Substitutions in an antibody against a MarR-type protein

An arginine juts from a helix of the target, a helix-turn-helix MarR-type domain-containing protein from Eubacteriales, and meets the light chain of an antibody Fv. All structures here, and all gains and losses in binding, are computed rather than measured.

Target: MDLTVNEMHLLESVEKNGDNGITISDIAEDLHITLPSVTIAINKLMKKGYVEKKRGGSDGRMVYVVLTRHGHRVNLVHHKFHEDMVSAVSGELSEEEKDVLIIGMTKLNQFFQRKIVIMEE

Starting binder: VH: EVKLEESGGGLVQPGGSMKLSCATSGFTFSDYVMDWVRQSPEKGLEWVAEILPKYLYYATYYAESVKGRFTISRDDSKRRVYLQMNTLRAEDTGIYYCTGSLYLGFYGLYWGQGTLVTVSA VL: DVVMTQTPLSLPVSLGNQASISCRSSQSLLLSNGNTYLHWYLQKPGQSPKLLIYKVSNRASGVPDRFSGSGSGTDFTLKISRVEAEDLGVYFCSQDTYRHITFGSGTKLEIK

Structure prediction before any mutation:
């Protein structure tokens, strides 16, 4: 299914803490956006099957967002695509130029990912 | 008729290396996610590694217990998947199965017959 | 990781009788989109595991209707209404809901 640029960034933010997950407030801080915006996006991603909430903390009052298997696989594909694109161009660019190119390629890749065939049994 | 047939197992000393191969037929190999799973009396069935198909950039993922030591790969022209195992430990002993599934499907649709790996001094 | 606990570990049964195998997960497998990725496999003696039931209650192709799966959340059950000799072996539950695929320890179905 299609994911927006913002949704891909959310999945990447969730991945940073692995199996432990991340709170909605820490996602908002990481992405520099509001808590309500993160909450809306997380609810959409949960409905699409890419993330889930779980309780944690000392008495179970903390709510963490974790990746599902499908959310994890989307991140694997996204990271591999970026790695391959950077390798293809890496010999001629400075690190700053590579960073700019990665941003541009990320936007192009998201356009093309709408055309990936997803099969279910 | 779907067939998956593993080979390359045997006896190896701790610290040694071994490469497993899985030959497949009867399905469109290039569309399938391929995994390795191992089975031992002590730990039962344990997922090891997966590799996604070409249209998902051959992205890979590993269990923490094998990350950095094992490498999964595939050759779509030969319809084979491989597992290179380095720095082998006694706890890697088991029967290794290759498995196939579709990307957004559920795990473990097709299984091979297994190949025994014994890591012993 | 999600721990999958099966009971019993050994289940002796007379041919023709009902068998019931339990699988419990350490976390809910119910996703907010309604999916539950809980599956059952049969490993016959000398063979590899073979898919029996997928997504709680769906029989794999060629699986007789005497096999049924049920459950939700953390508690799941595989039932065999009339056990036949070909049903003997080890039954595993598994989940692929989160990052890591995990399996139950197995239930050996054997003749009483």
């Amino acid at each position: 299914m299609d994911l927006t640029v913002n949704e891909m960034h959310l999945l990447e933010s969730v991945e940073k803490n692995g199996d432990n997950g991340i709170t909605i407030s820490d996602i908002a801080e990481d992405l520099h956006i509001t808590l309500p915006s993160v909450t809306i996006a997380i609810n959409k991603l949960m409905k699409k099957g890419y993330v889930e909430k779980k309780r944690g903390g000392s008495d179970g009052r903390m709510v963490y967002v974790v990746l599902t298997r499908h959310g994890h696989r989307v991140n694997l594909v996204h990271h591999k695509f970026h790695e391959d694109m950077v390798s293809a161009v890496s010999g001629e660019l400075s690190e700053e130029e590579k960073d700019v190119l990665i941003i541009g390629m990320t936007k192009l890749n998201q356009f093309f990912q709408r055309k990936i065939v997803i099969m279910e049994e | 008729e779907v067939k998956l047939e593993e080979s390359g197992g045997g006896l190896v000393q701790p610290g040694g290396s071994m490469k497993l191969s899985c030959a497949t037929s009867g399905f469109t190999f290039s569309d399938y996610v391929m995994d390795w799973v191992r089975q031992s009396p002590e730990k039962g069935l344990e997922w090891v590694a997966e590799i996604l198909p070409k249209y998902l950039y051959y992205a890979t993922y590993y269990a923490e217990s094998v990350k950095g030591r094992f490498t999964i790969s595939r050759d779509d022209s030969k319809r084979r998947v491989y597992l290179q195992m380095n720095t082998l430990r006694a706890e890697d002993t088991g029967i290794y199965y290759c498995t196939g599934s579709l990307y957004l499907g559920f795990y473990g649709l097709y299984w091979g017959q297994g190949t025994l790996v014994t890591v012993s001094a | 990781d999600v721990v999958m606990t099966q009971t019993p570990l050994s289940l002796p049964v007379s041919l023709g009788n009902q068998a019931s195998i339990s699988c419990r997960s350490s976390q809910s497998l119910l996703l907010s989109n309604g999916n539950t990725y809980l599956h059952w496999y049969l490993q016959k003696p000398g063979q590899s595991p073979k898919l029996l039931i997928y997504k709680v209650s769906n029989r794999a192709s060629g699986v007789p209707d005497r096999f049924s799966g049920s459950g939700s959340g953390t508690d799941f059950t595989l039932k065999i209404s009339r056990v036949e000799a070909e049903d003997l072996g080890v039954y595993f539950c598994s989940q692929d809901t989160y990052r890591h695929i995990t399996f139950g320890s197995g239930t050996k179905l054997e003749i009483k």

Numbering is sequential along each chain. Binder residues are marked heavy or light, and unmarked residues belong to the target. Each step modifies the best design so far, the incumbent.

Step 1. If I introduce heavy S101G, heavy G108L and light R99K, does binding go down?

Prediction: No, it goes up, and all three are kept. In CDR-L3, light Arg99 forms a salt bridge with Asp19 and rests on His72. The shorter lysine keeps the bridge, leaves His72, packs against Asp19 and adds a backbone hydrogen bond to Arg69. Neither heavy position steadily touches the target before or after, though both could reshape CDR-H3. Credit belongs to the set.

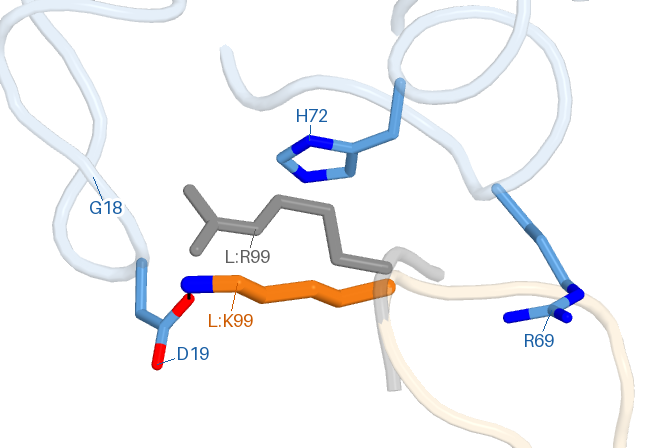
Light R99K near Asp19, Arg69 and His72, with the old side chain gray, the new one orange and target residues blue. These views use one predicted model apiece and draw its polar contacts as dashes; some don't hold up in repeat predictions, and the text doesn't count them.

Step 2. Do heavy E50Y, heavy L52F and light Y98D tend to improve or spoil binding?

Prediction: They spoil it badly, leaving no reliable binding geometry. In the incumbent, heavy Glu50 forms salt bridges with Arg69 and Arg73, heavy Leu52 grazes Arg73 and Val77, and light Tyr98 lies against Glu52, Val66 and Thr68. Removing the arginines' acidic partner and placing an acid near Glu52 are both plausible causes.

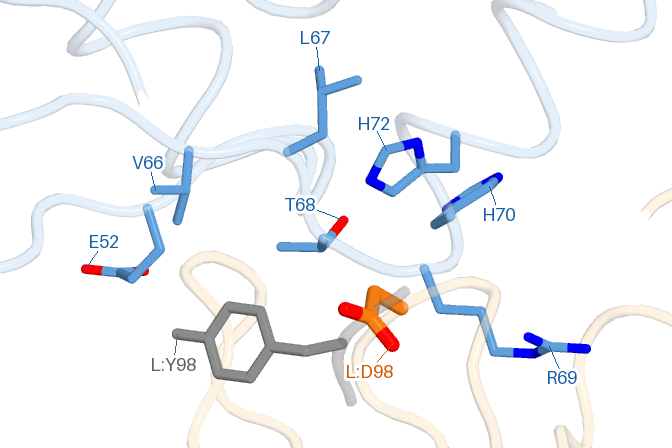
Light Y98D laid onto the earlier pose, near Glu52, Val66 and Thr68.

Step 3. If you tried heavy Y103N and light I101P, what would you anticipate?

Prediction: An improvement, and both carry forward. In CDR-H3, heavy Tyr103 packs against His70 and Arg73 and hydrogen-bonds to both. Asparagine gives up the packing and the His70 bond but keeps the backbone bond to Arg73 and adds a side-chain bond, for which its amide oxygen is well suited. Light Pro101 rests on Arg69 as isoleucine did, and may stiffen CDR-L3.

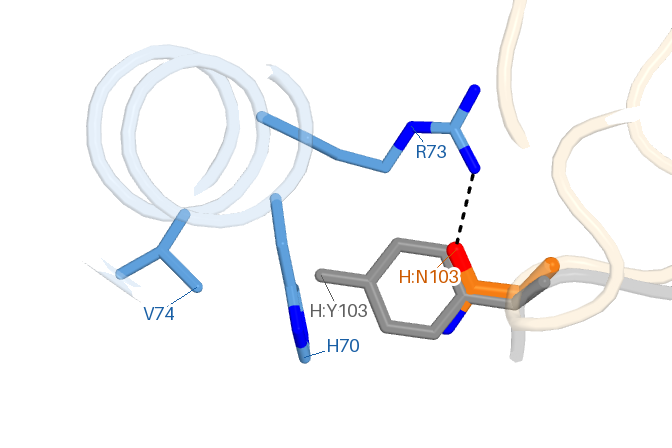
Heavy Y103N beside His70 and Arg73.

Step 4. Thinking about heavy V33L and light P101V: worth it?

Prediction: Probably not, as binding falls steeply. Heavy Val33 in CDR-H1 packs against Arg73, and light Pro101 against Arg69, but their replacements only brush these arginines. Heavy Asn103 also loses its backbone bond to Arg73, and a new salt bridge from heavy Asp35 to Arg69 does not compensate. Shape seems to matter here beyond hydrophobicity.

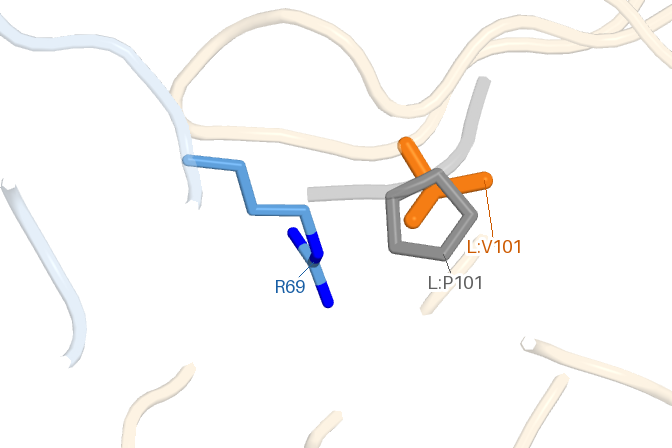
Light P101V beside Arg69.

Step 5. Would you expect light K99R and light P101I to help the binder engage the target?

Prediction: No, they should hinder it greatly. Both restore starting residues. Light Arg99 keeps the backbone bond to Arg69 and touches His72, but here misses the lysine's salt bridge with Asp19. Light Ile101 still rests on Arg69. This supports lysine and proline as a pair without separating their contributions.

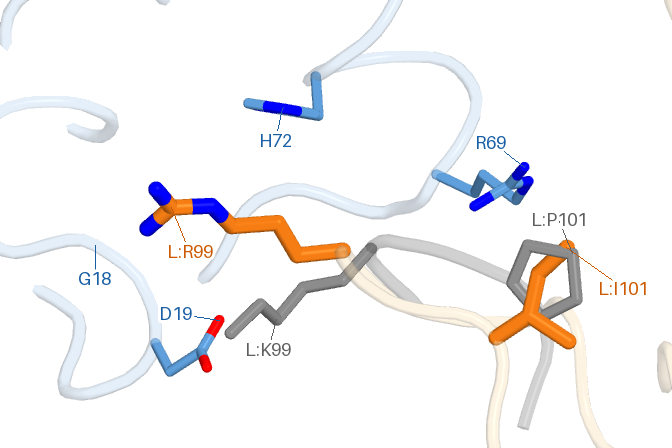
Light K99R and P101I near Asp19, Arg69 and His72.

Step 6. How does the variant with heavy G105A and light H100P compare with the incumbent in affinity?

Prediction: It outperforms the incumbent and replaces it. Heavy position 105 has no lasting target contact either way, and light Pro100 loses the histidine's faint touch on Arg69. Nearby, light Tyr98 gains Lys54, while light Lys99 gains His72 but loses its backbone bond to Arg69. The contacts do not explain the gain, although both substitutions restrict the backbone and might help hold the loops in shape.

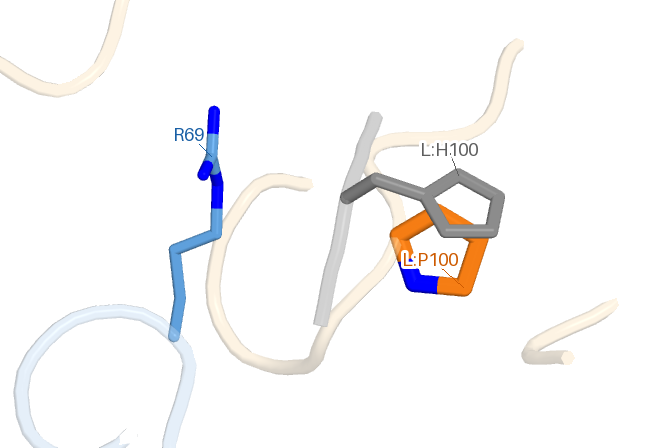
Light H100P near Arg69.

Step 7. If I introduce heavy Y57R and light L31Q, does binding go down?

Prediction: Yes, it drops sharply, and no dependable complex emerges. Heavy Tyr57 in CDR-H2 covers Val77, Lys80 and Phe81, with a backbone bond to Lys80. Light Leu31 in CDR-L1 packs against Glu52 and Thr68. Charged or polar replacements probably cover these surfaces less well.

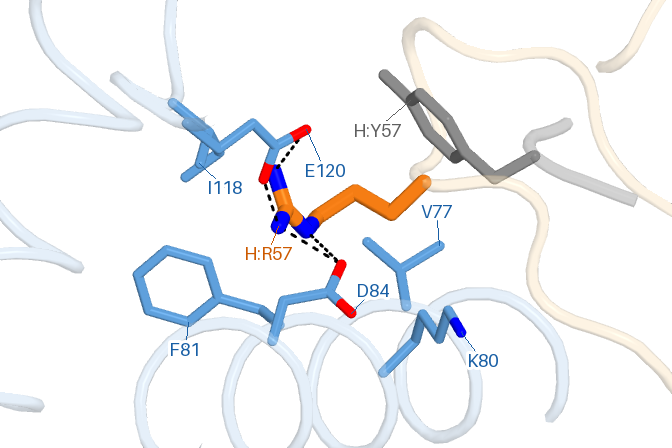
Heavy Y57R near Val77, Lys80 and Phe81.

Step 8. Do light L31R and light K99H tend to improve or spoil binding?

Prediction: They spoil it severely, with no trustworthy placement on the target. Arginine might seem a good partner for Glu52, but it replaces the compact leucine packed there. Histidine, shorter than lysine and mostly neutral, is unlikely to maintain the Asp19 salt bridge. Either could be responsible.

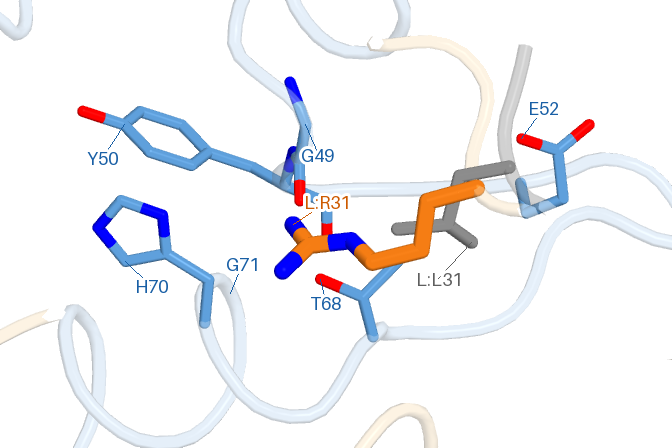
Light L31R laid onto the earlier pose, near Glu52 and Thr68.

Step 9. If you tried heavy L52D and light T97Y, what would you anticipate?

Prediction: A large decline, with the binder's position unresolved. Heavy Leu52 now packs against Arg73, and aspartate offers a complementary charge but little nonpolar surface. Light Thr97 bonds to Arg69 backbone to backbone. Tyrosine could in principle do the same, but its bulk may push the main chains apart.

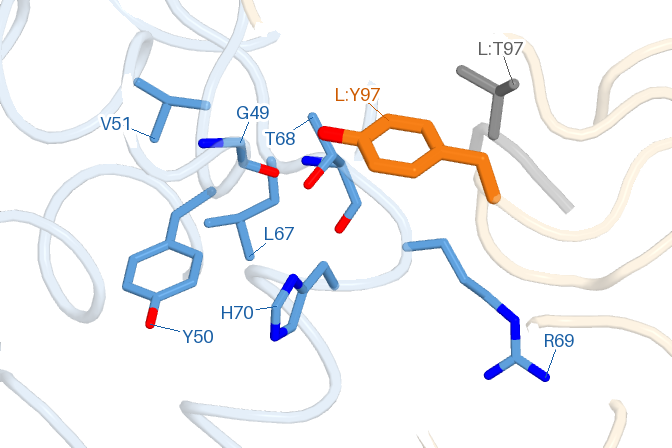
Light T97Y laid onto the earlier pose, near Thr68, Arg69 and His70.

Step 10. Thinking about heavy Y57R and heavy F106L: worth it?

Prediction: Probably not, given a steep fall in binding. Heavy Arg57 finds a salt bridge with Glu83, but abandons the tyrosine's packing and brings positive charge close to Lys80. Neighboring heavy Ala59 loses Leu76 and Val77. Heavy Leu106 touches Arg69, His70 and Arg73 as phenylalanine did. Together with step 7, this casts suspicion on Y57R, though it is never tested alone.

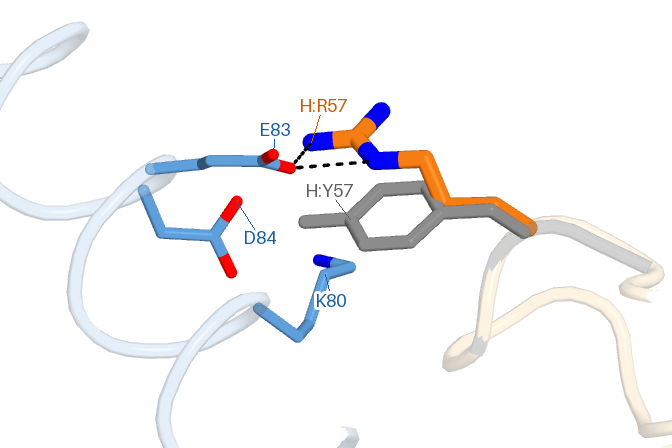
Heavy Y57R near Lys80, Glu83 and Asp84, with the old binder laid onto the new pose.

Step 11. Would you expect heavy F106Y, light N33S and light K99Q to help engagement?

Prediction: No, they should hinder it. Heavy Tyr106 keeps the ring's packing and adds a hydrogen bond to His70. Light Ser33, like asparagine, only skims Met46 through Gly49. Neutral light Gln99 stays on His72 and bonds to Arg69 but forfeits the Asp19 salt bridge. That loss is a likely cost, consistent with steps 5 and 8.

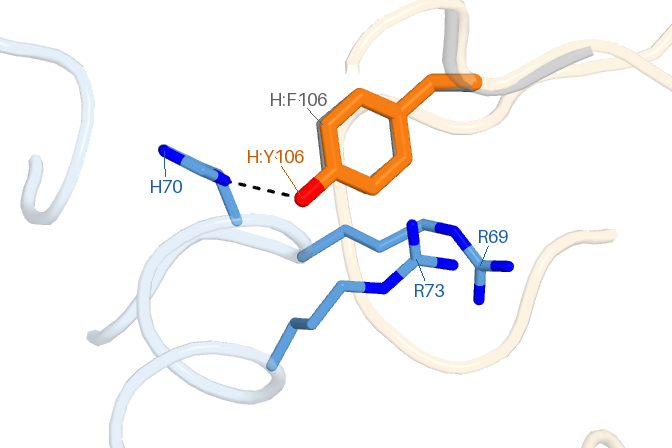
Heavy F106Y near Arg69, His70 and Arg73, with the old binder laid onto the new pose.

Step 12. How does the variant with heavy L56H and light L31A compare with the incumbent in affinity?

Prediction: It falls far short and yields no convincing complex. Histidine puts a polar ring where heavy Leu56 meets the nonpolar Val77, and alanine probably cannot reach Glu52 and Thr68 as light Leu31 does. Glutamine, arginine and alanine at light 31 all accompany large losses, always alongside another substitution.

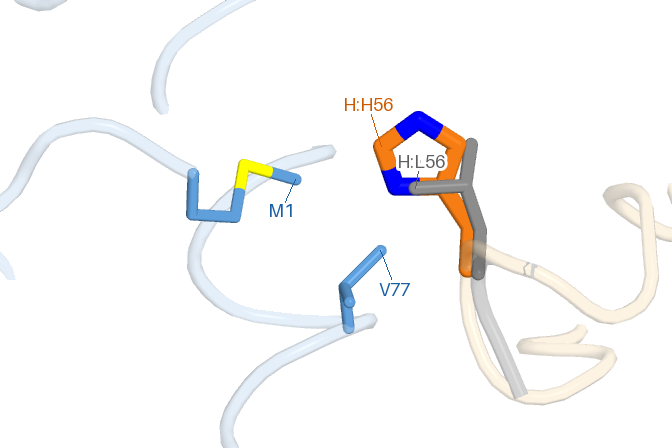
Heavy L56H laid onto the earlier pose, near Met1 and Val77.

Step 13. If I introduce light S32R and light N33Q, does binding go down?

Prediction: Yes, it drops. Light Ser32 hydrogen-bonds to Glu52 through both backbone and side chain. Arginine keeps the backbone bond and leans on Met46, but forms no salt bridge. Light Gln33 turns a glancing contact into packing on Lys47 and Gly49. The added packing apparently does not repay the lost hydroxyl bond.

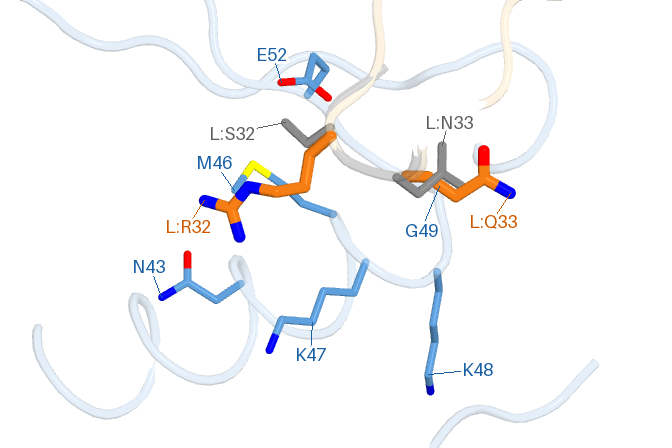
Light S32R and N33Q near Met46, Lys47, Gly49 and Glu52, with the old binder laid onto the new pose.

Step 14. Do heavy L52K and light D96G tend to improve or spoil binding?

Prediction: They spoil it greatly, and the binder finds no credible position. Lysine brings a like charge to where heavy Leu52 rests on Arg73, while glycine removes light Asp96's salt bridge with Arg69. Both plausibly worsen the charge match.

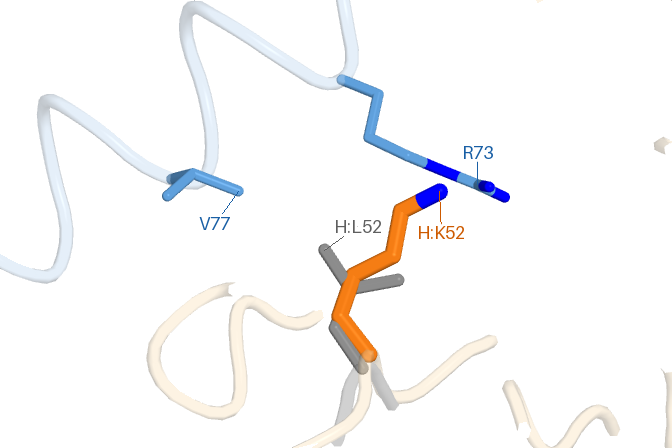
Heavy L52K laid onto the earlier pose, near Arg73 and Val77.

The best design is the one from step 6, predicted to bind far better than the start and with a confidently modelled interface. It carries heavy S101G, Y103N, G105A and G108L, and light R99K, H100P and I101P.

Final binder: VH: EVKLEESGGGLVQPGGSMKLSCATSGFTFSDYVMDWVRQSPEKGLEWVAEILPKYLYYATYYAESVKGRFTISRDDSKRRVYLQMNTLRAEDTGIYYCTGGLNLAFYLLYWGQGTLVTVSA VL: DVVMTQTPLSLPVSLGNQASISCRSSQSLLLSNGNTYLHWYLQKPGQSPKLLIYKVSNRASGVPDRFSGSGSGTDFTLKISRVEAEDLGVYFCSQDTYKPPTFGSGTKLEIK

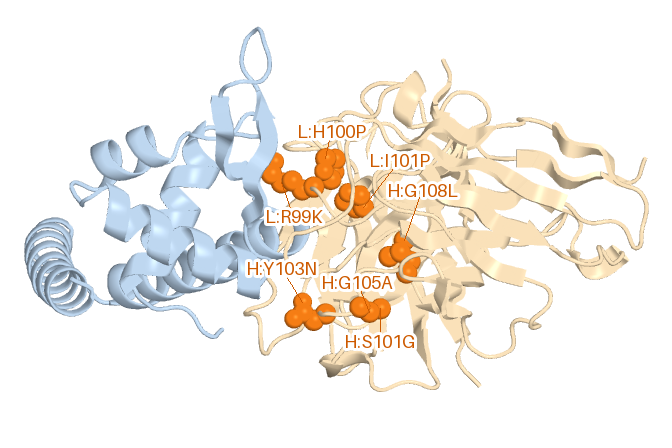
The final complex, with the target pale blue, the binder pale orange and side chains that differ from the start as orange spheres.

Since substitutions always come in groups, single-position preferences remain inferences. The predictions favor surrounding Arg69 and Arg73 with acids at heavy 50 and light 96, an amide at heavy 103, and close packing from heavy Leu52, heavy Phe106 and light Pro101. They also favor a small light Thr97 against the Arg69 backbone and proline at light 100.

On the helical patch of Leu76, Val77, Lys80 and Phe81, they favor nonpolar or aromatic cover from heavy Leu56, Tyr57 and Ala59. Around Glu52 and Thr68 they favor light Leu31 and Tyr98 for packing and the hydroxyl of light Ser32, and Asp19 is best met by lysine at light 99. They disfavor removing the arginines' acidic partners, putting positive charge beside Arg73 or Lys80, and trading snug nonpolar side chains for charged ones, even where an opposite charge lies nearby.